User: Here are an acyl-CoA thioesterase from a Magnetococcales bacterium and a nanobody designed against it.

Target: MSIVDPKNIVLKAFVMPPDLNFHGTLFGGAMLAYLDQAGAMVAQKRSKSRVFLVAMNKANFMAPSMLNDSITIYGKVAHVGNTSMTIQLEAWREDPITQEKQLSAEAEATYVSIDSNLKPWPVDR

Starting nanobody: QVQLQESGGGLVQAGGSLRLSCAVSGITSPPNAMYWYRQAPGKQRELVAIIRRDGRPDYADSAKGRFTISRDNTKNTVYLQMDNLKPEDTAVYYCNATGGTESYWGQGTQVTVSS

Backbone model:
């Protein structure tokens, strides 16, 4: 039920210097890239197919992520259409010293399963 | 200026209940997420519960089944109902509200559970 169930962990990463804005926090575009990677992984596993991002339906930045934070991205399938999958995503930061955890970003993204000709085909085949 | 004011802490016997409140002022829209954290003497501060703007809660394992987080977006207030309190719940409880690039903390309210 809960998205933050450990079975929903998709990827983990560190916030690294190349990904910072000049305020010293994780650049929002880098966070979106992590979320997209995680969403695609969930969609590929669900469909056993290559997938294509067709929409980032929403993305909210809840708190800044700092250099050296670890980021855990949780993902679960929210909806399955004929050729599409909507994935709910949350990125949680953890302070490397105190181990405090905080929701940093959330997103909802839609992927389409595709065949070798890059055409949509059914998620369940 | 954003301010968080916590209330509802105090001394209670084991098995008792307390309800914490945290009012957020100085904002124009509900925070994206509101949290309760706690810090016991000699320990690191730990997450107890989160409630998202849409009302979805999550809890630390130590709080599940005993604590309930809720929010009232018209008052920008978050609540923590704490039932079946145990001595290990003794801590300063902090409210936290987040949105965009900002994170705001309250001063904390002491909860003491006597055995």
């Amino acid at each position: 039920m809960s998205i933050v169930d450990p079975k929903n962990i998709v990827l983990k990463a560190f916030v690294m210097p190349p990904d910072l804005n000049f305020h010293g926090t994780l650049f929002g575009g880098a966070m979106l890239a992590y979320l997209d990677q995680a969403g695609a992984m969930v969609a590929q596993k669900r469909s056993k197919s290559r997938v294509f991002l067709v929409a980032m339906n929403k993305a909210n930045f809840m708190a800044p992520s700092m250099l050296n934070d670890s980021i855990t991205i949780y993902g679960k399938v929210a909806h399955v259409g004929n050729t599409s999958m909507t994935i709910q995503l949350e990125a949680w930061r953890e302070d490397p010293i105190t181990q405090e955890k905080q929701l940093s970003a959330e997103a909802e993204a839609t992927y389409v399963s595709i065949d070798s000709n890059l055409k949509p085909w059914p998620v369940d085949r | 200026q954003v301010q968080l004011q916590e209330s509802g802490g105090g001394l209670v016997q084991a098995g008792g209940s307390l309800r914490l409140s945290c009012a957020v002022s100085g904002i124009t829209s509900p925070p994206n997420a509101m949290y309760w954290y706690r810090q016991a003497p000699g320990k690191q501060r730990e997450l107890v519960a989160i409630i998202r703007r849409d009302g979805r809660p999550d809890y630390a394992d130590s709080a599940k089944g005993r604590f309930t987080i809720s929010r009232d977006n018209t008052k920008n207030t978050v609540y923590l109902q704490m039932d079946n309190l145990k001595p290990e719940d003794t801590a300063v409880y902090y409210c936290n509200a987040t949105g965009g690039t900002e994170s705001y903390w309250g001063q904390g309210t002491q909860v003491t559970v006597s055995s």

How does the design sit?

Reply: Every structure and binding effect here is computed, not measured. Numbering runs sequentially along each chain, without an antibody scheme.

The nanobody uses its framework and its CDR loops. Its Tyr37 and Tyr35 hydrogen-bond to the backbone of a target strand, at Lys101 and Leu103, while its Asn96 bonds to target Gln102. Binder Leu47 and Ile50 rest against target Trp92. Binder Arg45 forms a salt bridge with target Glu100, binder Arg52 with target Glu90, and binder Arg56 with target Glu90 and Glu106. In CDR3, Thr98, Gly99 and Gly100 hydrogen-bond to the target backbone at Phe61 and Met62.

This design is the template, against which each candidate is compared until a better one takes over.

User: What does Asn96Tyr + Thr98Ser do in CDR3?

Reply: Predicted affinity falls sharply. In the template, binder Asn96 bonds to target Gln102 and binder Thr98 to the backbone of target Met62. The candidate cannot be placed reliably, so its contacts are unknown. Tyrosine adds far more bulk than serine removes, but neither replacement is isolated.

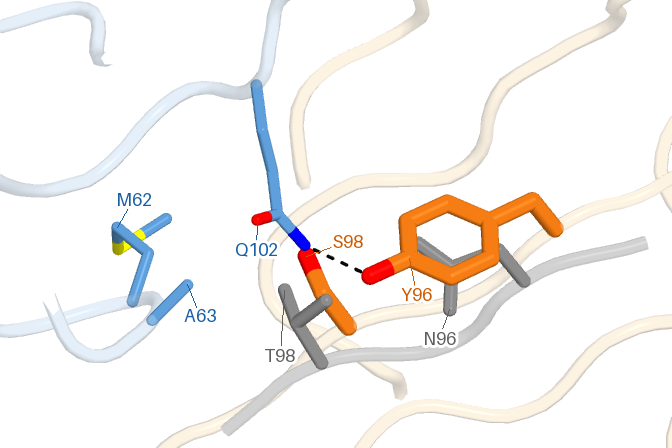
Asn96Tyr + Thr98Ser near target Met62, Ala63 and Gln102, with old side chains gray, new ones orange and target residues blue. The close-ups each come from a single predicted structure, whose polar contacts are dashed; the text counts only contacts that most of the models share.

User: And Tyr35Leu + Gly100Leu, in CDR1 and CDR3?

Reply: The calculation strongly disfavors the pair and leaves its binding mode uncertain. Leucine lacks the hydroxyl that binder Tyr35 offers the backbone of target Leu103. Binder Gly100 pairs backbone to backbone with target Phe61, which a side chain might hinder. Either change could be responsible.

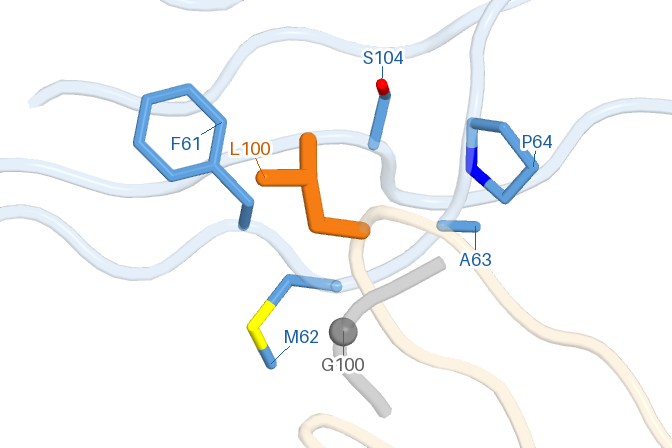
Gly100Leu with target Phe61, Met62, Ala63 and Pro64.

User: What about Thr101Phe in CDR3?

Reply: Predicted affinity falls, so the template stays. Binder Thr101 only grazes target Pro64, and the phenylalanine candidate has no dependable placement. So slight a contact does not explain the loss.

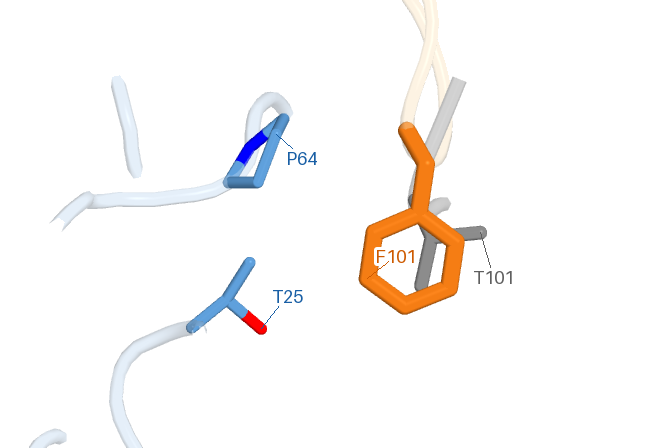
Thr101Phe with target Thr25 and Pro64.

User: How does Asp58Lys in CDR2 fare?

Reply: Predicted affinity rises greatly, and this candidate becomes the template. Binder Asp58 bonds to target Ser2 and touches Val4. Lysine instead lies against target Met1 and Trp92 and forms a salt bridge with Glu90. It plausibly suits the site because its hydrocarbon stem can meet nonpolar groups while its positive tip complements an acidic patch.

The whole nanobody also shifts. Binder Arg52 gives up target Glu90, binder Ile50 leaves target Trp92, and binder Ala33 meets target Met62. Binder Gln44 trades its bond to target Ile97 for bonds to target Thr98 and Gln99. The gain may partly reflect this rearrangement.

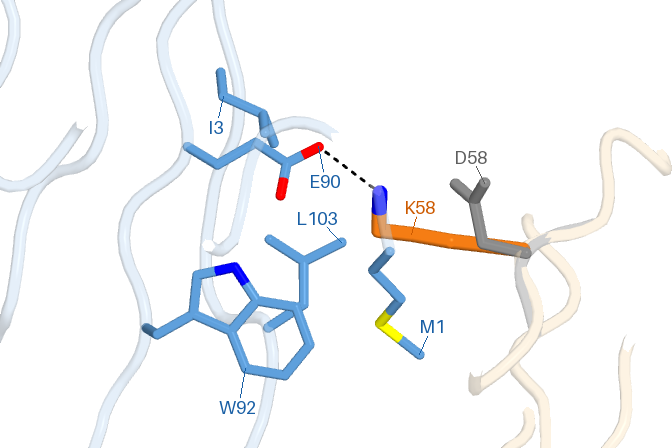
Asp58Lys with target Met1, Glu90, Trp92 and Leu103.

User: With Lys58 carried forward, what does Asn96Glu do?

Reply: It is heavily disfavored by the calculation. The template's Asn96 still bonds to target Gln102, whereas the candidate has no clear position. Glutamate is longer, charged and unable to donate a hydrogen bond, so this spot may need a short, neutral amide.

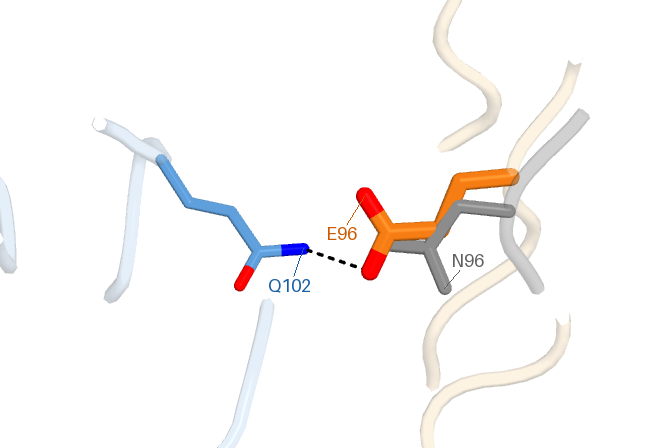
Asn96Glu beside target Gln102.

User: And Tyr35Asp?

Reply: Predicted affinity drops steeply. Binder Tyr35 now lies against target Ala63 and Gln102 while bonding to the Leu103 backbone. The candidate's placement is unresolved, but aspartate probably offers too little reach and surface for either job.

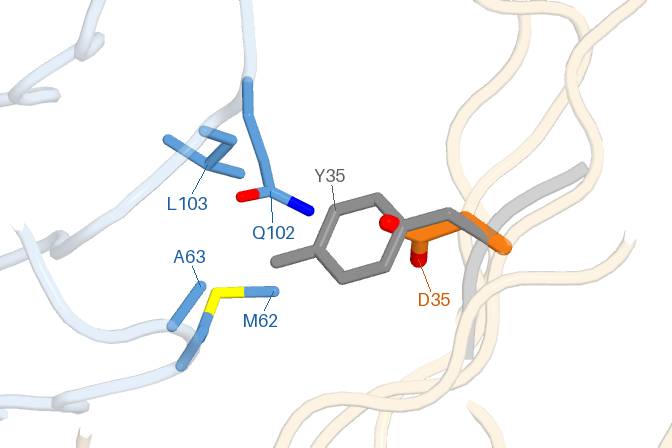
Tyr35Asp with target Ala63, Gln102 and Leu103.

User: What happens with Tyr35Trp + Tyr59Asn, which also alters CDR2?

Reply: The result is a large fall in predicted affinity, with no trustworthy complex. Tryptophan stays aromatic, but is wider and holds its hydrogen-bond donor elsewhere, so it may miss the target Leu103 backbone. Binder Tyr59 merely brushes target Met1, yet its replacement could also contribute.

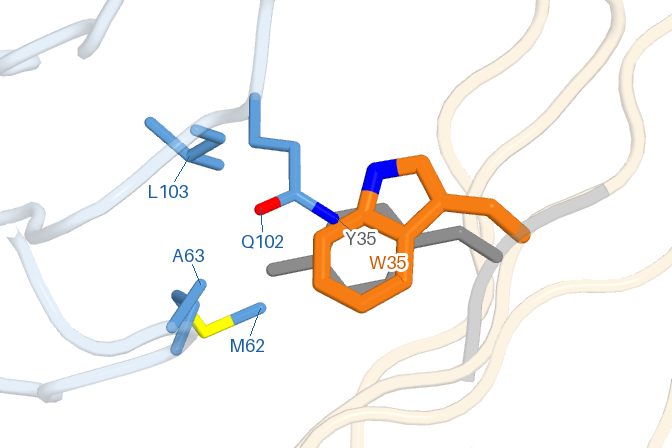
Tyr35Trp with target Ala63, Gln102 and Leu103.

User: And alanine at both positions, Tyr35Ala + Tyr59Ala?

Reply: The calculation strongly disfavors this too. Both binder rings disappear, removing the groups that meet target Ala63, Gln102 and Leu103 at one position and skim Met1 at the other. The docking is uncertain, and the two effects cannot be separated.

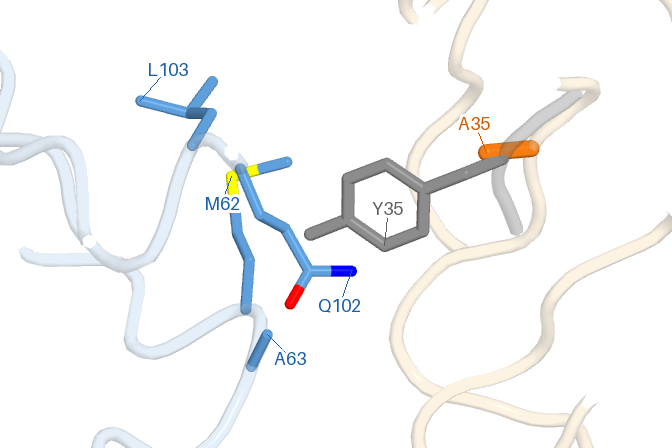
Tyr35Ala with target Met62, Ala63, Gln102 and Leu103.

User: What about Tyr59Val + Thr101Val?

Reply: Predicted affinity falls a long way. Besides the faint contact of binder Tyr59 with target Met1, the current template has its Thr101 against target His23 and Thr25. Valine keeps threonine's shape without its hydroxyl, but with a ring also removed and no settled binding mode, the cause stays open.

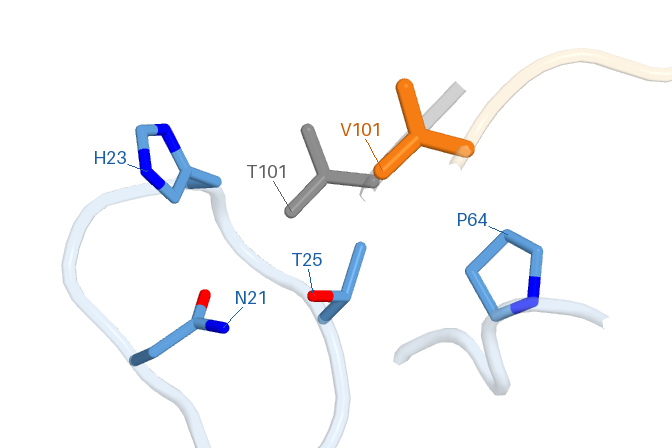
Thr101Val with target Asn21, His23, Thr25 and Pro64.

User: How does Gly100Tyr do?

Reply: It is strongly disfavored by the calculation, which cannot position it with confidence. Binder Gly100 now only skims target Pro64, so lost contacts explain little. Glycine allows backbone angles that other residues resist, and CDR3 may depend on that freedom.

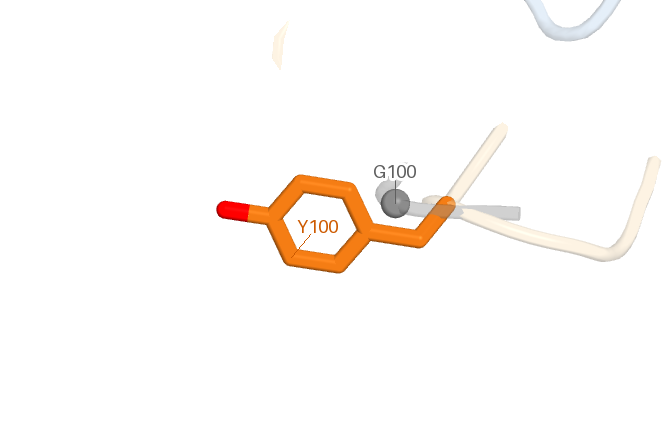
Gly100Tyr, with no target residue close enough to be drawn.

User: And Asn96Pro?

Reply: Predicted affinity is much lower, and no reliable arrangement emerges. Proline cannot reproduce the bond from binder Asn96 to target Gln102, and it constrains the backbone at the base of CDR3. Together with the glutamate result, this suggests the amide matters.

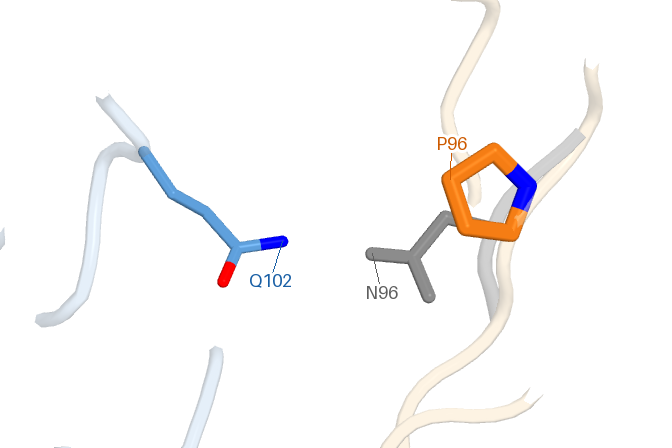
Asn96Pro beside target Gln102.

User: What does Asn32Gly + Lys58Thr do, across CDR1 and CDR2?

Reply: The calculation disfavors it by a wide margin. In the template, binder Asn32 bonds to the backbone of target Phe61 and touches Met62. Glycine removes that side chain, while threonine lacks the charge that Lys58 brings to target Glu90. The complex is unresolved, and either loss could matter.

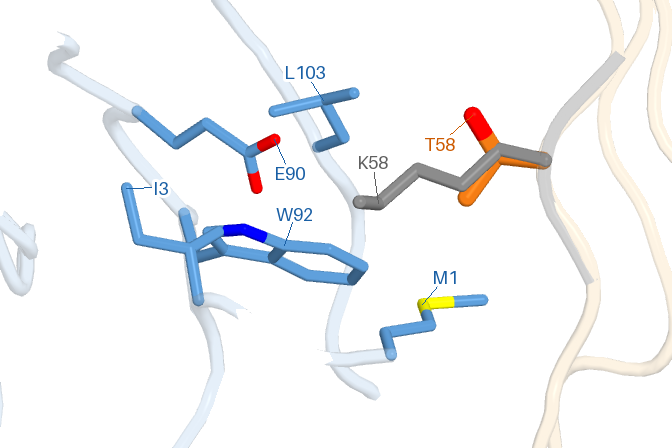
Lys58Thr with target Met1, Glu90, Trp92 and Leu103.

User: And Lys58Arg, which keeps the charge?

Reply: Predicted affinity falls sharply, with no dependable placement. Positive charge alone is evidently insufficient. Arginine's broad, flat tip may not fit where the slimmer lysine meets target Met1, Trp92 and Glu90.

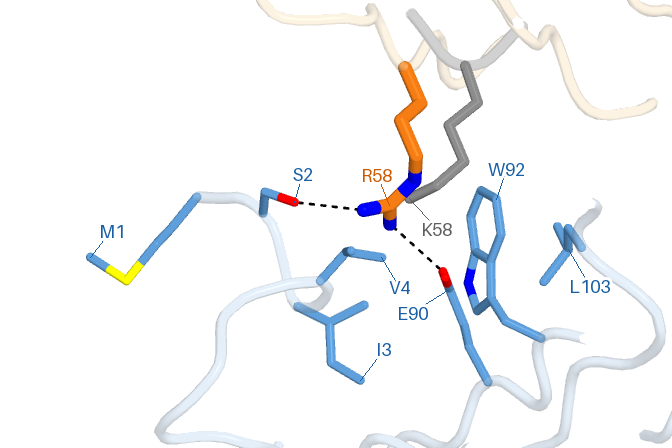
Lys58Arg with target Met1, Ile3, Glu90 and Trp92.

User: What about Tyr59Ile by itself?

Reply: It is heavily disfavored by the calculation, and its docking is uncertain. The marginal contact of binder Tyr59 with target Met1 does not account for that; perhaps the ring supports the nanobody's own structure beside Lys58. It also means the earlier pairs that replace Tyr59 cannot be blamed on their other halves alone.

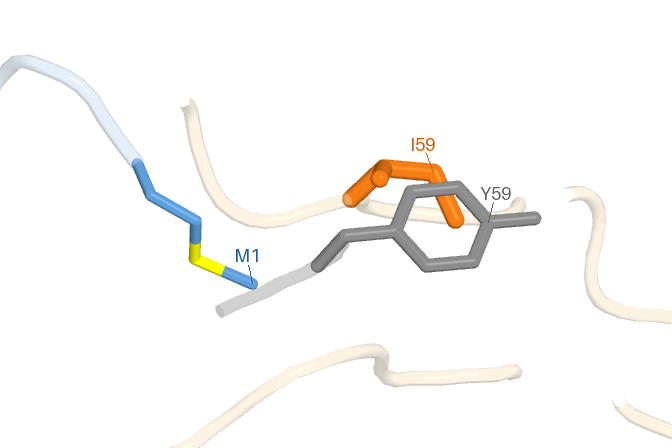
Tyr59Ile beside target Met1.

User: How does Ala33Ile + Gly100Ser fare, in CDR1 and CDR3?

Reply: Predicted affinity drops far below the template's. Binder Ala33 sits against target Met62, where isoleucine may be too large, and serine restricts the backbone where glycine skims target Pro64. Without a credible model of the complex, neither idea can be singled out.

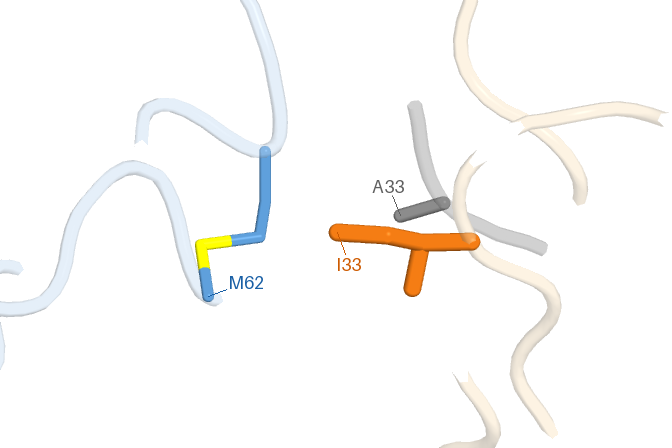
Ala33Ile beside target Met62.

User: And Thr101Asn?

Reply: The calculation strongly disfavors it and finds no convincing placement. Binder Thr101 rests against target His23 and Thr25. Asparagine is more polar and lacks threonine's methyl group, so it may cover that surface less well.

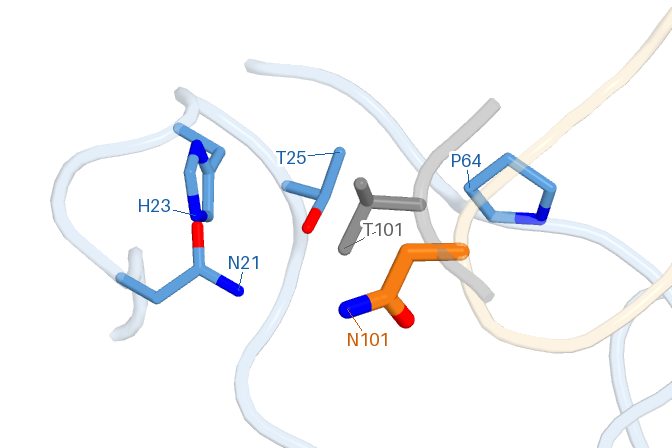
Thr101Asn with target Asn21, His23, Thr25 and Pro64.

User: What happens with Asn32Asp + Thr101Phe?

Reply: Predicted affinity falls steeply, and the binding mode is undetermined. Aspartate loses the donor group that binder Asn32 presumably offers the target Phe61 backbone, while phenylalanine brings bulk toward target His23 and Thr25. The pair does not reveal which matters more.

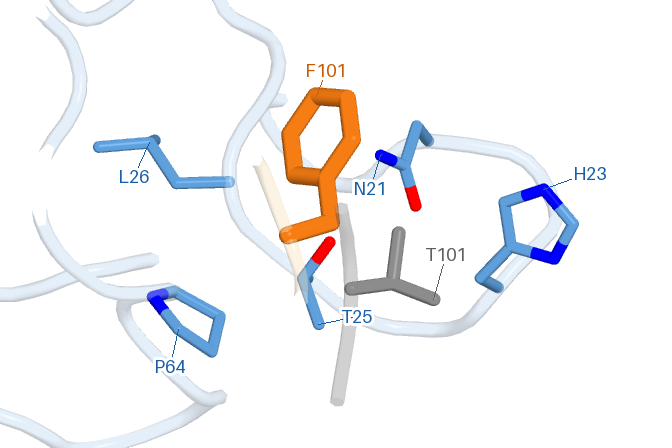
Thr101Phe with target His23, Thr25, Leu26 and Pro64.

User: What about Tyr35Arg?

Reply: It is disfavored by a large margin in the calculation, again without a reliable complex. Arginine has reach and hydrogen-bond donors, but is charged and flexible. The site by target Ala63, Gln102 and Leu103 seems to prefer tyrosine's rigid ring and hydroxyl.

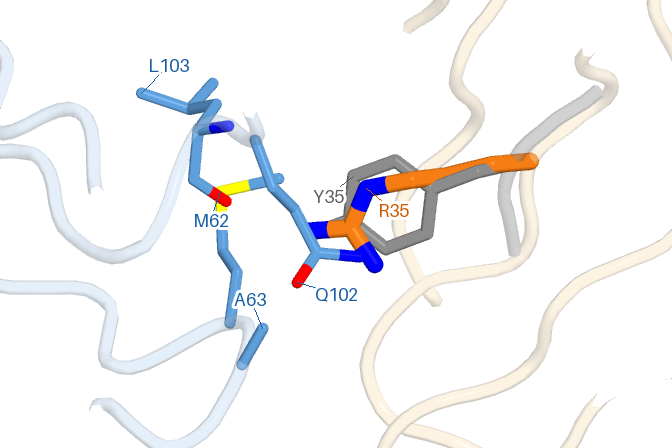
Tyr35Arg with target Ala63, Gln102 and Leu103.

User: And Thr101Phe + Glu102Lys, side by side in CDR3?

Reply: Predicted affinity rises, and this candidate becomes the template. Binder Phe101 lies against target His23, whereas threonine touches both His23 and Thr25. Binder Glu102 grazes target Pro64, and lysine makes no persistent target contact. Elsewhere, binder Asn32 and Arg52 lose touch with target Met62, and binder Gln44 loses its bond to target Gln99.

These contacts do not explain the gain. Phenylalanine may pack well on the histidine ring, and the charge reversal may suit the acidic target site. However, Thr101Phe is disfavored by the calculation in its other settings, and neither replacement is tested alone on the Lys58 template, so the credit belongs to the pair.

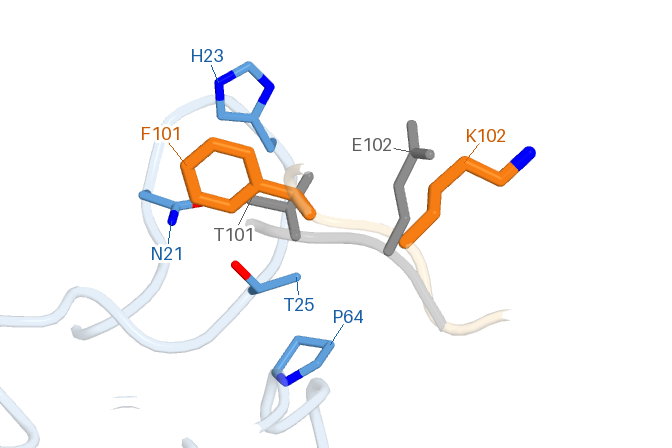
Thr101Phe + Glu102Lys with target Asn21, His23, Thr25 and Pro64.

User: Which design is best overall?

Reply: The one carrying Asp58Lys + Thr101Phe + Glu102Lys. Its predicted affinity is far above the starting design's, and its interface is modelled with confidence.

Final nanobody: QVQLQESGGGLVQAGGSLRLSCAVSGITSPPNAMYWYRQAPGKQRELVAIIRRDGRPKYADSAKGRFTISRDNTKNTVYLQMDNLKPEDTAVYYCNATGGFKSYWGQGTQVTVSS

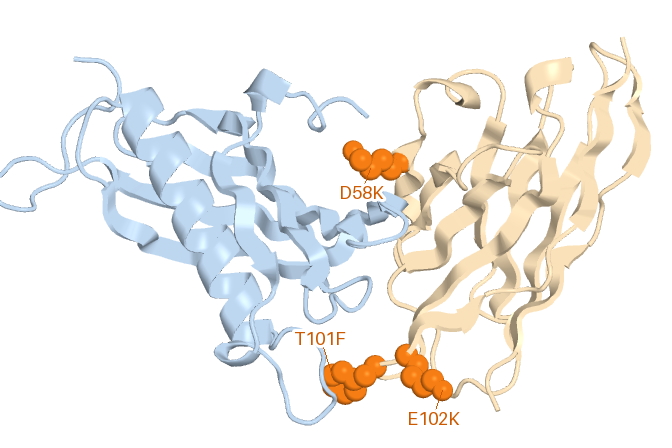
The final complex, with the target pale blue, the binder pale orange and side chains that differ from the start as orange spheres.

User: So what does this target want from a binder?

Reply: The predictions favor positive side chains facing its glutamates: binder Arg45 at target Glu100, binder Arg52 and Arg56 at target Glu106, and above all lysine at binder position 58, which reaches target Glu90 while lying against Met1 and Trp92. Both aspartate and arginine do much worse there.

Along the target strand from Lys101 to Leu103, they favor keeping the hydrogen bonds of binder Tyr35 and Asn96. Binder Tyr37 also bonds to that strand, and binder Leu47 and Ile50 cover target Trp92 and Leu103, though these three are never varied. Near target Phe61 and Met62, binder Asn32 and the small Ala33 remain, with evidence only from paired replacements. By target His23, binder Phe101 is favored only together with Lys102.

The predictions argue against shortening or charging binder position 35, putting glutamate or proline at 96, adding bulk at Gly100, or replacing Tyr59. Those last two residues hardly contact the target in the Lys58 template, so a slight contact is no sign that a position is free to change.